Side-chain changes in a minibinder against an Acinetobacter GntR family regulator

The target is a GntR family transcriptional regulator from Acinetobacter.

Target sequence: MYISETQNFPIVKVGFQEQDVLPFDENIAYFEALLARQSPFVLLSEGPFPEQQQSHEERKQIAAWVKQKRELLSEYIKAHIHIEADEQVRLASQKMANNYVKFSGYPMFIVADHVQAQKMIDSLLAGAMY

Starting binder sequence: SNLTPAERRAATIRFQEELLAAFDEVLKDPNVVDKIGVIEEVLALMRLYPRNPERAERKFREFKREYGVQ

Predicted complex (target, then binder):
């Protein structure tokens, strides 16, 4: 996943499509700058996840970085919220997404639309203040 | 496709169940280091199937081959 928009912090948009792709070092620098703010935030995405995986070497680099930063990711990223309008796809996809927290340190929630996303974001960030 | 709506729903459910079973096998494999990438890959297949079942089936066979799943 690639950092797409940060101007609406604490709502950080991420993308997965060809137009969203960033060099590994640039994308990691964006993530590290967000973590350095020391303020809770959420990741927001919509659209298809990538049908093609990145190179085996890039996947190893990402996995290693996530493992290294797991405590900071868990502390500041309250969730990755993904929008999927198709109910059948959404409900089935959430079953797989329930495993996300085991590896990232933060949960993934798949919601129907931006209204549901905003309600969840508001709840998650309000809880983080306390 | 000549499938009725009910047959298409049943085919979708079978695909979802087979994908979930394969996914659970991959998550158990300690040699697979990028589990986040695996999750994203199966989410892509889940969305693809209703739009293009033949392509999703082909991608699913590639997934099983890549991760050594039956």
């Amino acid at each position: 996943m690639y950092i797409s928009e940060t101007q609406n912090f604490p709502i950080v948009k991420v993308g997965f499509q060809e137009q969203d792709v960033l060099p590994f070092d640039e994308n990691i620098a964006y993530f590290e700058a967000l973590l350095a703010r020391q303020s809770p935030f959420v990741l927001l995405s919509e659209g298809p996840f990538p049908e093609q995986q990145q190179s085996h070497e890039e996947r190893k680099q990402i996995a290693a970085w996530v493992k290294q930063k797991r405590e900071l990711l868990s502390e500041y990223i309250k969730a990755h919220i993904h929008i999927e309008a198709d109910e059948q796809v959404r409900l089935a996809s959430q079953k797989m997404a329930n495993n996300y927290v085991k590896f990232s340190g933060y949960p993934m929630f798949i919601v129907a639309d931006h209204v549901q996303a905003q309600k969840m974001i508001d709840s998650l960030l309000a809880g983080a203040m306390y | 496709s000549n499938l009725t709506p009910a047959e298409r729903r049943a085919a979708t459910i079978r695909f979802q169940e087979e994908l979930l079973a394969a996914f659970d096998e991959v998550l158990k494999d300690p040699n697979v280091v990028d589990k986040i990438g695996v999750i994203e890959e199966v989410l892509a297949l889940m969305r693809l199937y209703p739009r293009n079942p033949e392509r999703a089936e082909r991608k699913f066979r590639e997934f099983k081959r890549e991760y050594g799943v039956q």

All structures and binding effects described here are computed, and none has been measured.

Trial 1. R47K changes helix 2 of the starting binder, the first baseline. Arg47 lies against target Pro48 and Val89 and forms a salt bridge with target Glu84. The predicted effect is strongly negative, and the variant cannot be placed reliably on the target. Lysine keeps the charge, so arginine's reach or broad tip may matter in this particular baseline, which stays as it is.

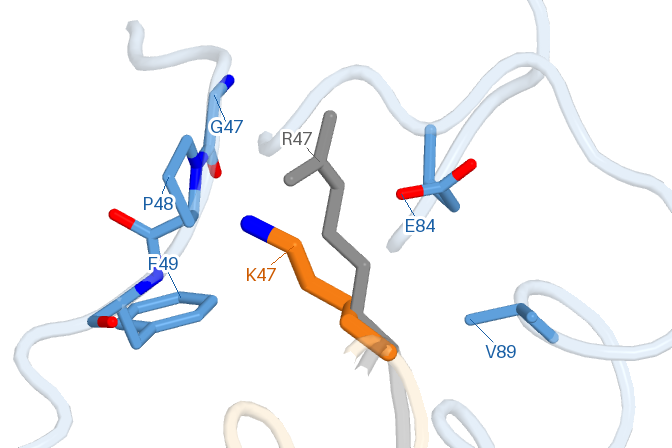
R47K is overlaid on the baseline pose near target Pro48, Glu84 and Val89, with the old side chain gray, the new one orange and target residues blue. In every panel, a dashed line is a polar contact in that particular model; only those that persist from model to model count as bonds in the text.

Trial 2. E40I/A44D alters two helix 2 residues that both rest on target Phe49. The modelled interface deteriorates sharply, leaving no dependable binding geometry, and the pair is dropped. A carboxylate at position 44 could be costly beside an aromatic ring, although its effect cannot be separated from that of Ile40.

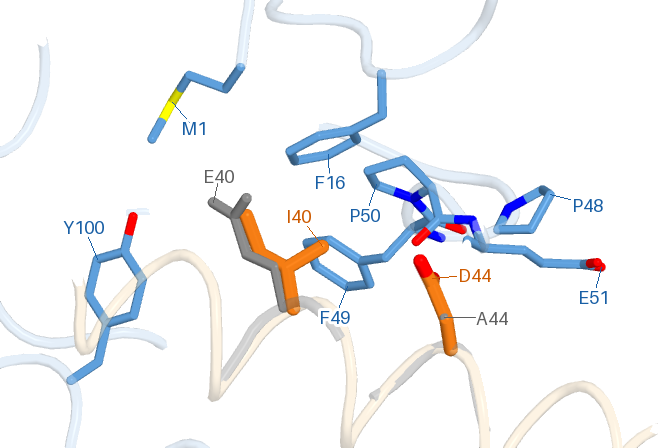
E40I/A44D is overlaid on the baseline pose near target Phe16, Phe49 and Tyr100.

Trial 3. F23L/D34M replaces Phe23 in helix 1, which contacts target Met96 and Asn99, and the loop residue Asp34, which forms a salt bridge with target Arg59. The predicted effect is large and negative. No trustworthy complex emerges, so the baseline stands. Methionine cannot pair with a positive charge, making the lost bridge a plausible cause, but Leu23 may contribute.

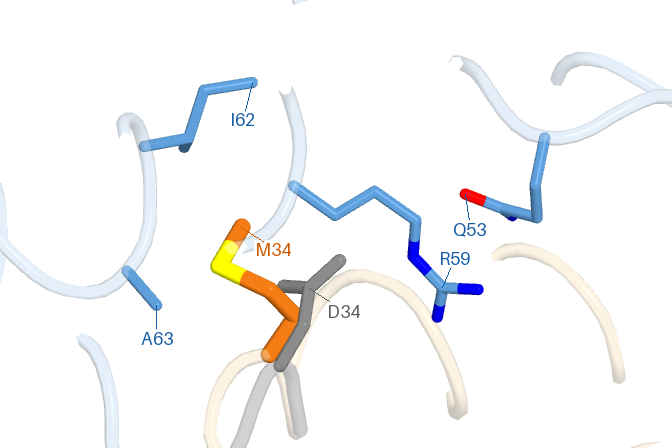
D34M is overlaid on the baseline pose beside target Gln53, Arg59 and Ala63.

Trial 4. L48R/R55Y changes Leu48 in helix 2, which grazes target Glu51, and Arg55 in helix 3, which forms a salt bridge with it. The modelled interface deteriorates greatly, and neither change is kept. With the binder's placement uncertain, contacts offer no explanation. Moving an arginine to another position near an acidic residue evidently does not guarantee an equivalent interaction.

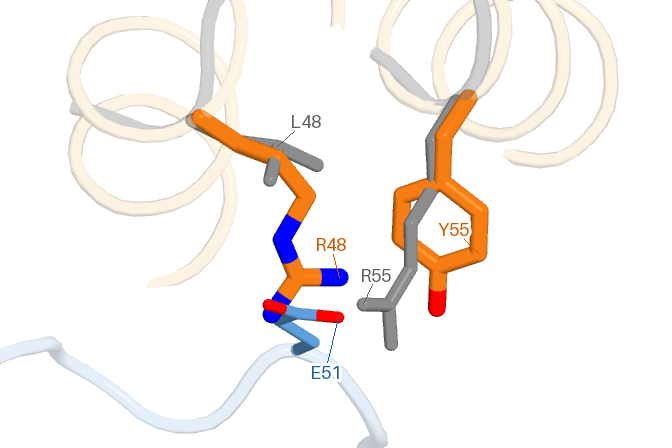
L48R/R55Y is overlaid on the baseline pose next to target Glu51.

Trial 5. L19I/E41K involves Leu19 in helix 1, against target Met96, and Glu41 in helix 2, against target Gln53. A strongly negative predicted effect follows, with no reliable pose, and the baseline remains. Lys41 might be repelled by nearby target Arg59, or isoleucine's branching might disturb the fit of helix 1.

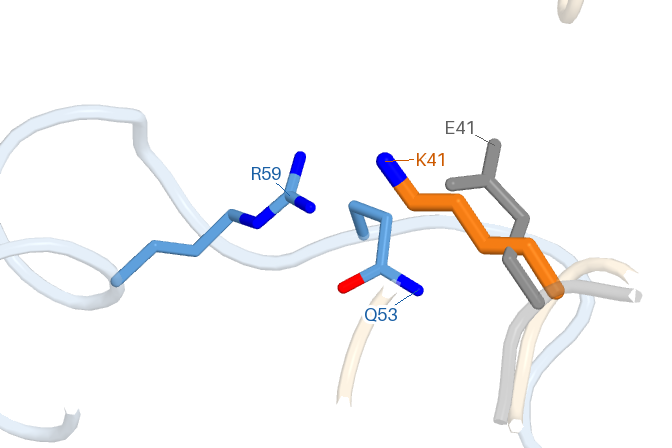
E41K is overlaid on the baseline pose near target Gln53 and Arg59.

Trial 6. M46F puts an aromatic ring in helix 2, where Met46 nestles against target Ala92, Ser93 and Met96. The modelled interface deteriorates severely, no convincing pose is found, and the change is discarded. A rigid, bulky ring probably fits poorly against a stretch of target helix to which flexible methionine can adapt.

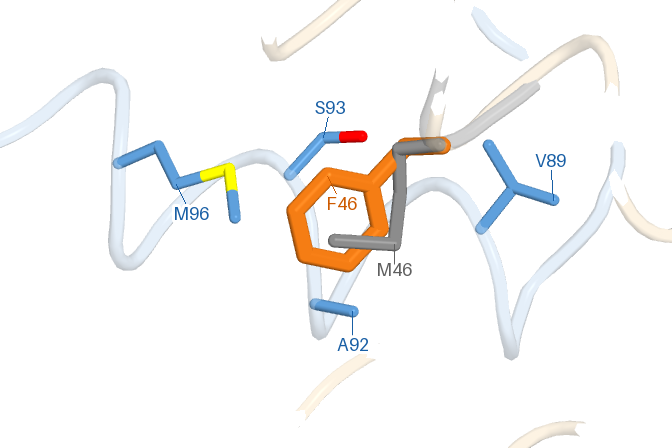
M46F is overlaid on the baseline pose beside target Val89, Ala92, Ser93 and Met96.

Trial 7. E40F replaces the helix 2 glutamate that leans on target Phe49. The predicted effect is strongly positive, and this variant becomes the baseline. Phe40 keeps that contact and also reaches target Met1, Phe16 and Tyr100, although binder Glu66 loses its salt bridge with target Arg59. The ring probably fills a hydrophobic, largely aromatic pocket that suits a carboxylate poorly. Isoleucine in trial 2 is hydrophobic too, but it is smaller and comes with A44D.

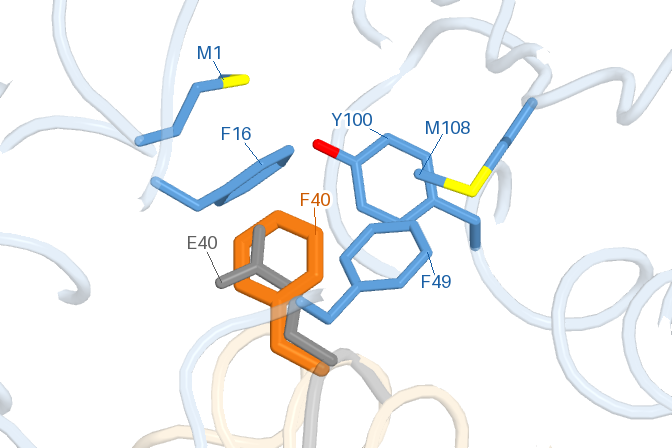
E40F is shown among target Met1, Phe16, Phe49, Tyr100 and Met108.

Trial 8. L19D/L20A exchanges neighbouring helix 1 leucines, both in contact with target Met96. The modelled interface deteriorates badly, with no well-defined pose, so the leucines stay. Making one side chain charged and shortening the other likely strips hydrophobic cover from the methionine, though the share of each change is unknown.

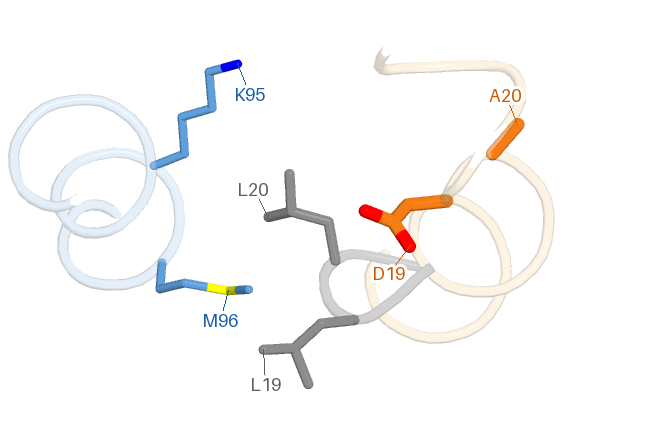
L19D/L20A is overlaid on the baseline pose near target Lys95 and Met96.

Trial 9. I13V/R55M alters Ile13 in helix 1, which only brushes target Gln88, and Arg55 in helix 3, the salt-bridge partner of target Glu51. The predicted effect is about neutral, and the baseline is retained. Neither new residue keeps a lasting contact with the target. The bridge therefore seems dispensable here, which suggests that its loss alone may not explain trial 4.

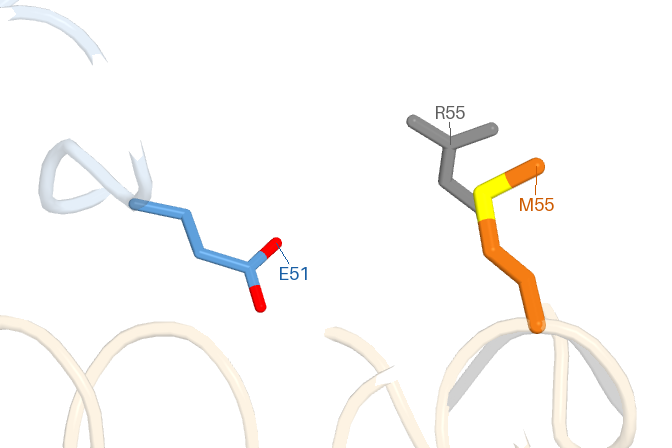
R55M is shown with target Glu51.

Trial 10. F23G/M46I removes the helix 1 ring that touches target Met96 and Asn99, and replaces the helix 2 methionine lying on target Ala92 and Met96. The modelled interface improves, and both changes join E40F in the baseline. Gly23 hardly reaches Met96, while Ile46 sits against target Val89 and Ala92. Binder Gln16 and Asp24 gain hydrogen bonds to target Gln88 and Asn99, respectively, and target Met96 trades its contact with binder Leu19 for one with Ile39. Reduced bulk may let the helices settle more favorably, but neither change can be credited alone.

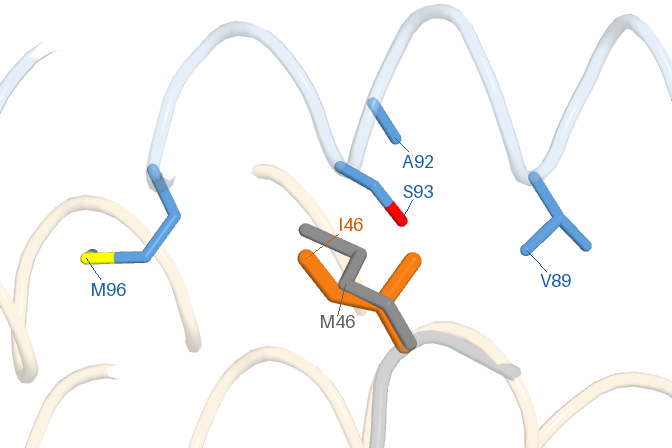
M46I is shown beside target Val89, Ala92, Ser93 and Met96.

Trial 11. V42L/K59S enlarges Val42 in helix 2, which touches target Met96, and shortens Lys59 in helix 3, which lies along target Glu51. The predicted effect is heavily negative, and the pair is set aside. The binder shifts, with Leu42 just skimming target Phe109 and Ser59 making no stable contact. The hydrogen bonds from binder Gln16 and Asp24 disappear, as does the contact of Phe40 with target Met1. Position 42 may lack room for leucine, though losing the lysine could also matter.

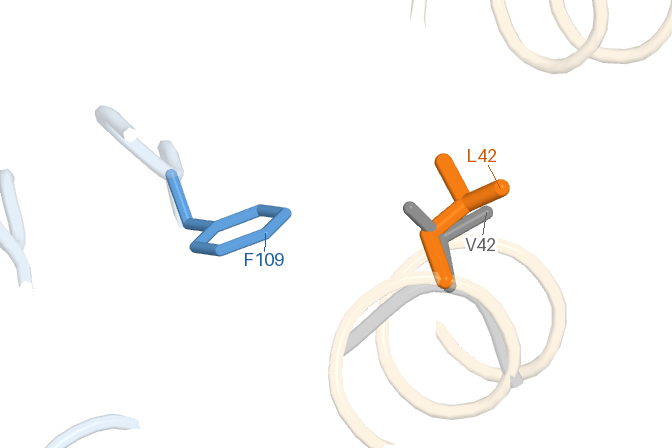
V42L is shown near target Phe109, with the baseline binder overlaid on the new pose.

Trial 12. L19V shortens a helix 1 residue that no longer has a consistent target contact. The modelled interface is about as good as before, and the change is not adopted. Val19 also stays clear of the target, while binder Ile46 exchanges target Val89 for Ser93. Position 19 appears peripheral enough in this baseline to accept a smaller hydrophobic residue.

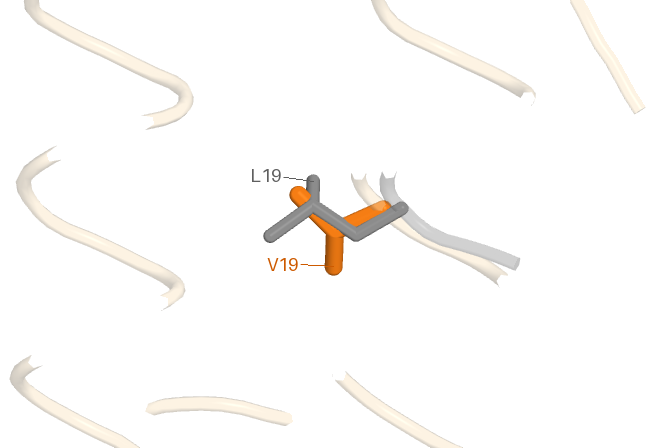
L19V is shown with no target residue close enough to draw.

Trial 13. E66K reverses the charge of a helix 3 residue in faint contact with target His56. The predicted effect is negligible, and the baseline holds. Lys66 ends up near the like charge of target Arg59 without an evident penalty, perhaps because a flexible side chain at the rim can remain surrounded by water.

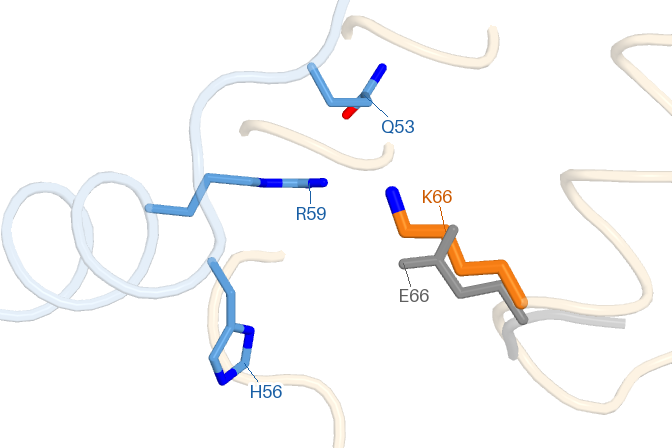
E66K is shown near target Gln53, His56 and Arg59.

Trial 14. V42K/R47F changes helix 2 at Val42, against target Met96, and at Arg47, which contacts target Pro48 and Val89 and pairs with Glu84. The modelled interface deteriorates markedly, and the variant is rejected. The binder moves, and neither new side chain engages the target steadily. Binder Gln16, Ile39 and Glu41 lose their respective contacts with target Gln88, Met96 and Gln53. Adding a charge at a hydrophobic contact and removing a salt bridge could both be responsible.

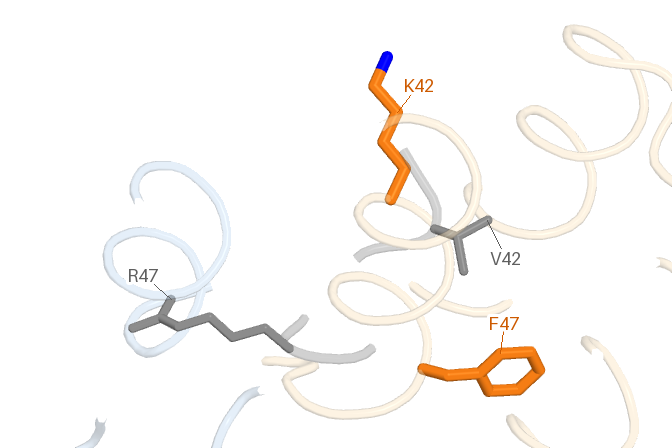
V42K/R47F is shown with the baseline binder overlaid on the new pose and no target residue near enough to draw.

Trial 15. R47K/P50A again replaces Arg47, with its contacts to target Pro48, Glu84 and Val89, along with helix 2 Pro50, which lightly touches Val89. The predicted effect is roughly neutral, leaving the baseline in place. Lys47 keeps the salt bridge and the Val89 contact, and Ala50 remains marginal. Binder Thr12 meets target Gln88 and binder Arg51 pairs with target Glu51, while the Gln16 hydrogen bond and the contact of Phe40 with target Met1 lapse. The contrast with trial 1 suggests that tolerance of lysine depends on context, whether Ala50 or the changes adopted since.

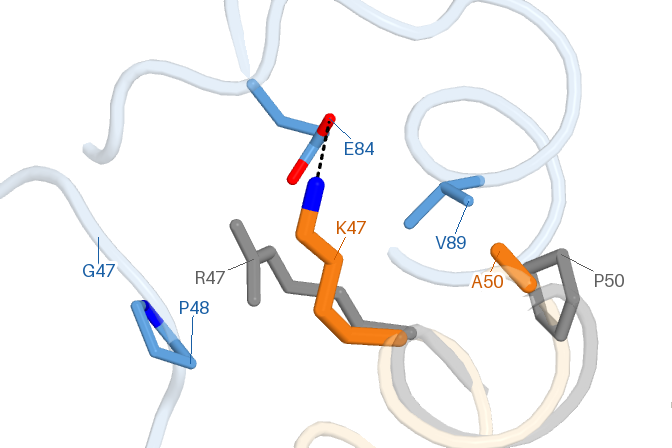
R47K/P50A is shown beside target Pro48, Glu84 and Val89.

Trial 16. E41L replaces a helix 2 glutamate that touches target Gln53 and, in this baseline, forms a salt bridge with target Arg59. The modelled interface neither improves nor deteriorates appreciably, so Glu41 stays. Leu41 contacts target Glu51 and Gln53. Binder Glu66 regains its bridge to Arg59, Tyr67 hydrogen-bonds to Gln53 and Ala44 reaches Glu51, while binder Gln16 loses its hydrogen bond. The new contacts may offset the losses.

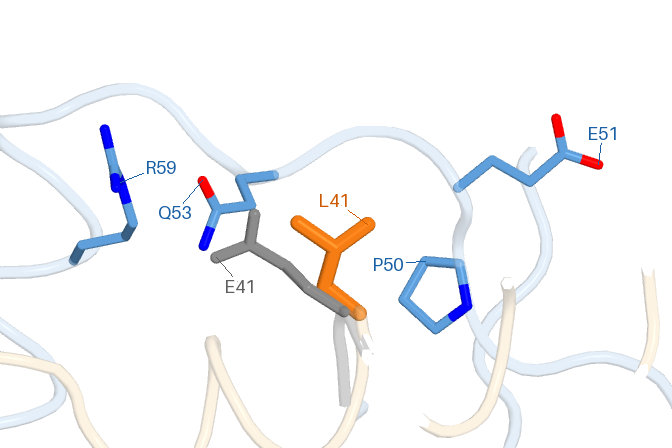
E41L is shown among target Pro50, Glu51, Gln53 and Arg59.

Trial 17. Q16L/I39M alters Gln16 in helix 1, which hydrogen-bonds to target Gln88 and touches Ala92, and Ile39 in helix 2, which meets target Met96, Asn99, Tyr100 and Phe103. There is essentially no predicted effect, and the pair is not carried forward. Both new residues keep the same neighbours, though leucine cannot form the hydrogen bond. Binder Thr12 gains contact with target Gln88, and Phe40 loses target Met1. Similar nonpolar bulk seems to serve about equally well.

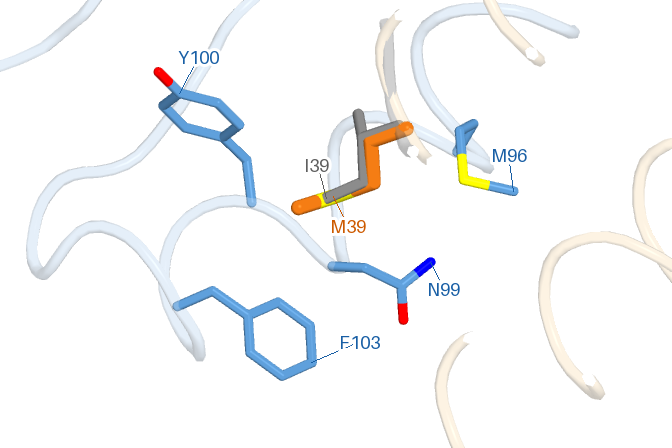
I39M is shown against target Met96, Asn99, Tyr100 and Phe103.

Trial 18. D24E lengthens the helix 1 residue that hydrogen-bonds to target Asn99. The modelled interface holds level, and the baseline keeps Asp24. Glu24 makes the same bond, presumably because either side chain can bring its carboxylate within reach.

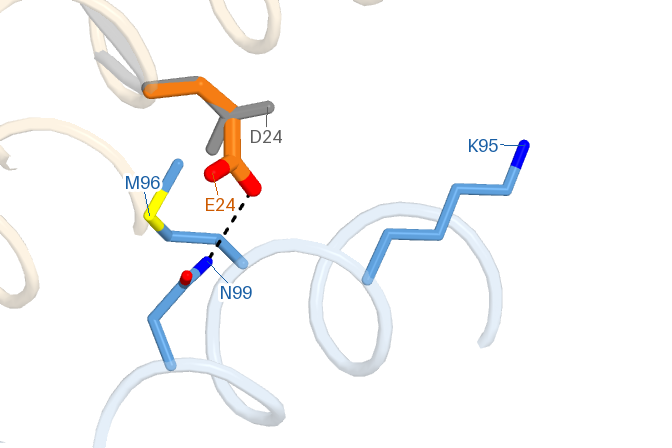
D24E is shown near target Lys95, Met96 and Asn99.

The best design overall is the baseline from trial 10, carrying F23G/E40F/M46I. Its interface is modelled with confidence and is predicted to be far better than that of the starting binder.

Final binder sequence: SNLTPAERRAATIRFQEELLAAGDEVLKDPNVVDKIGVIFEVLALIRLYPRNPERAERKFREFKREYGVQ

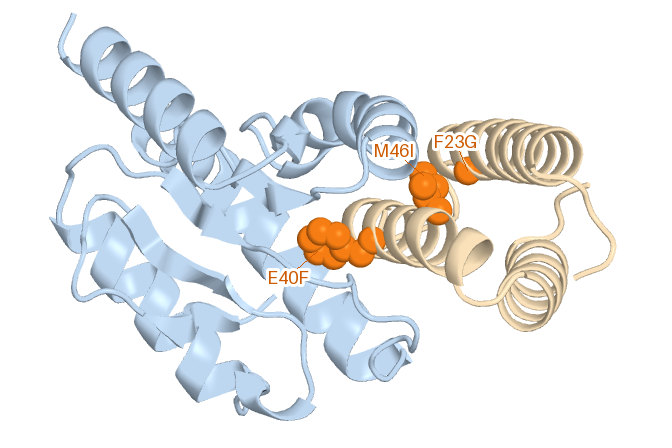
The final complex is shown with the target pale blue, the binder pale orange and the F23G/E40F/M46I positions as orange spheres.

Against this target, the predictions favor a hydrophobic face on binder helix 2. The clearest preference is for phenylalanine at position 40, among target Met1, Phe16, Phe49, Tyr100 and Met108. Binder Ile36, Ile39, Leu43 and Ala44 extend this face over target Phe49, Met96, Tyr100 and Phe103. Compact, branched residues at 42 and 46 suit the target helix from Val89 to Met96, with Ile46 favored in combination with Gly23. Binder Leu20 and Leu27 add nonpolar cover from helix 1.

Around this core, the favored design places a positive residue at 47 by target Glu84, acidic residues at 34 and 41 by target Arg59, and hydrogen-bonding residues at 16 and 24 by target Gln88 and Asn99. The polar interactions at binder positions 16, 41 and 55 appear replaceable, and positions 19, 24, 39 and 66 accept some variation without gain. The predictions disfavor phenylalanine at 46. Less certainly, since the evidence comes from paired changes, they also argue against a larger or charged residue at 42, aspartate at 44, lysine at 41, loss of the charge at 34 or 47, and stripping hydrophobic bulk from 19 and 20 together.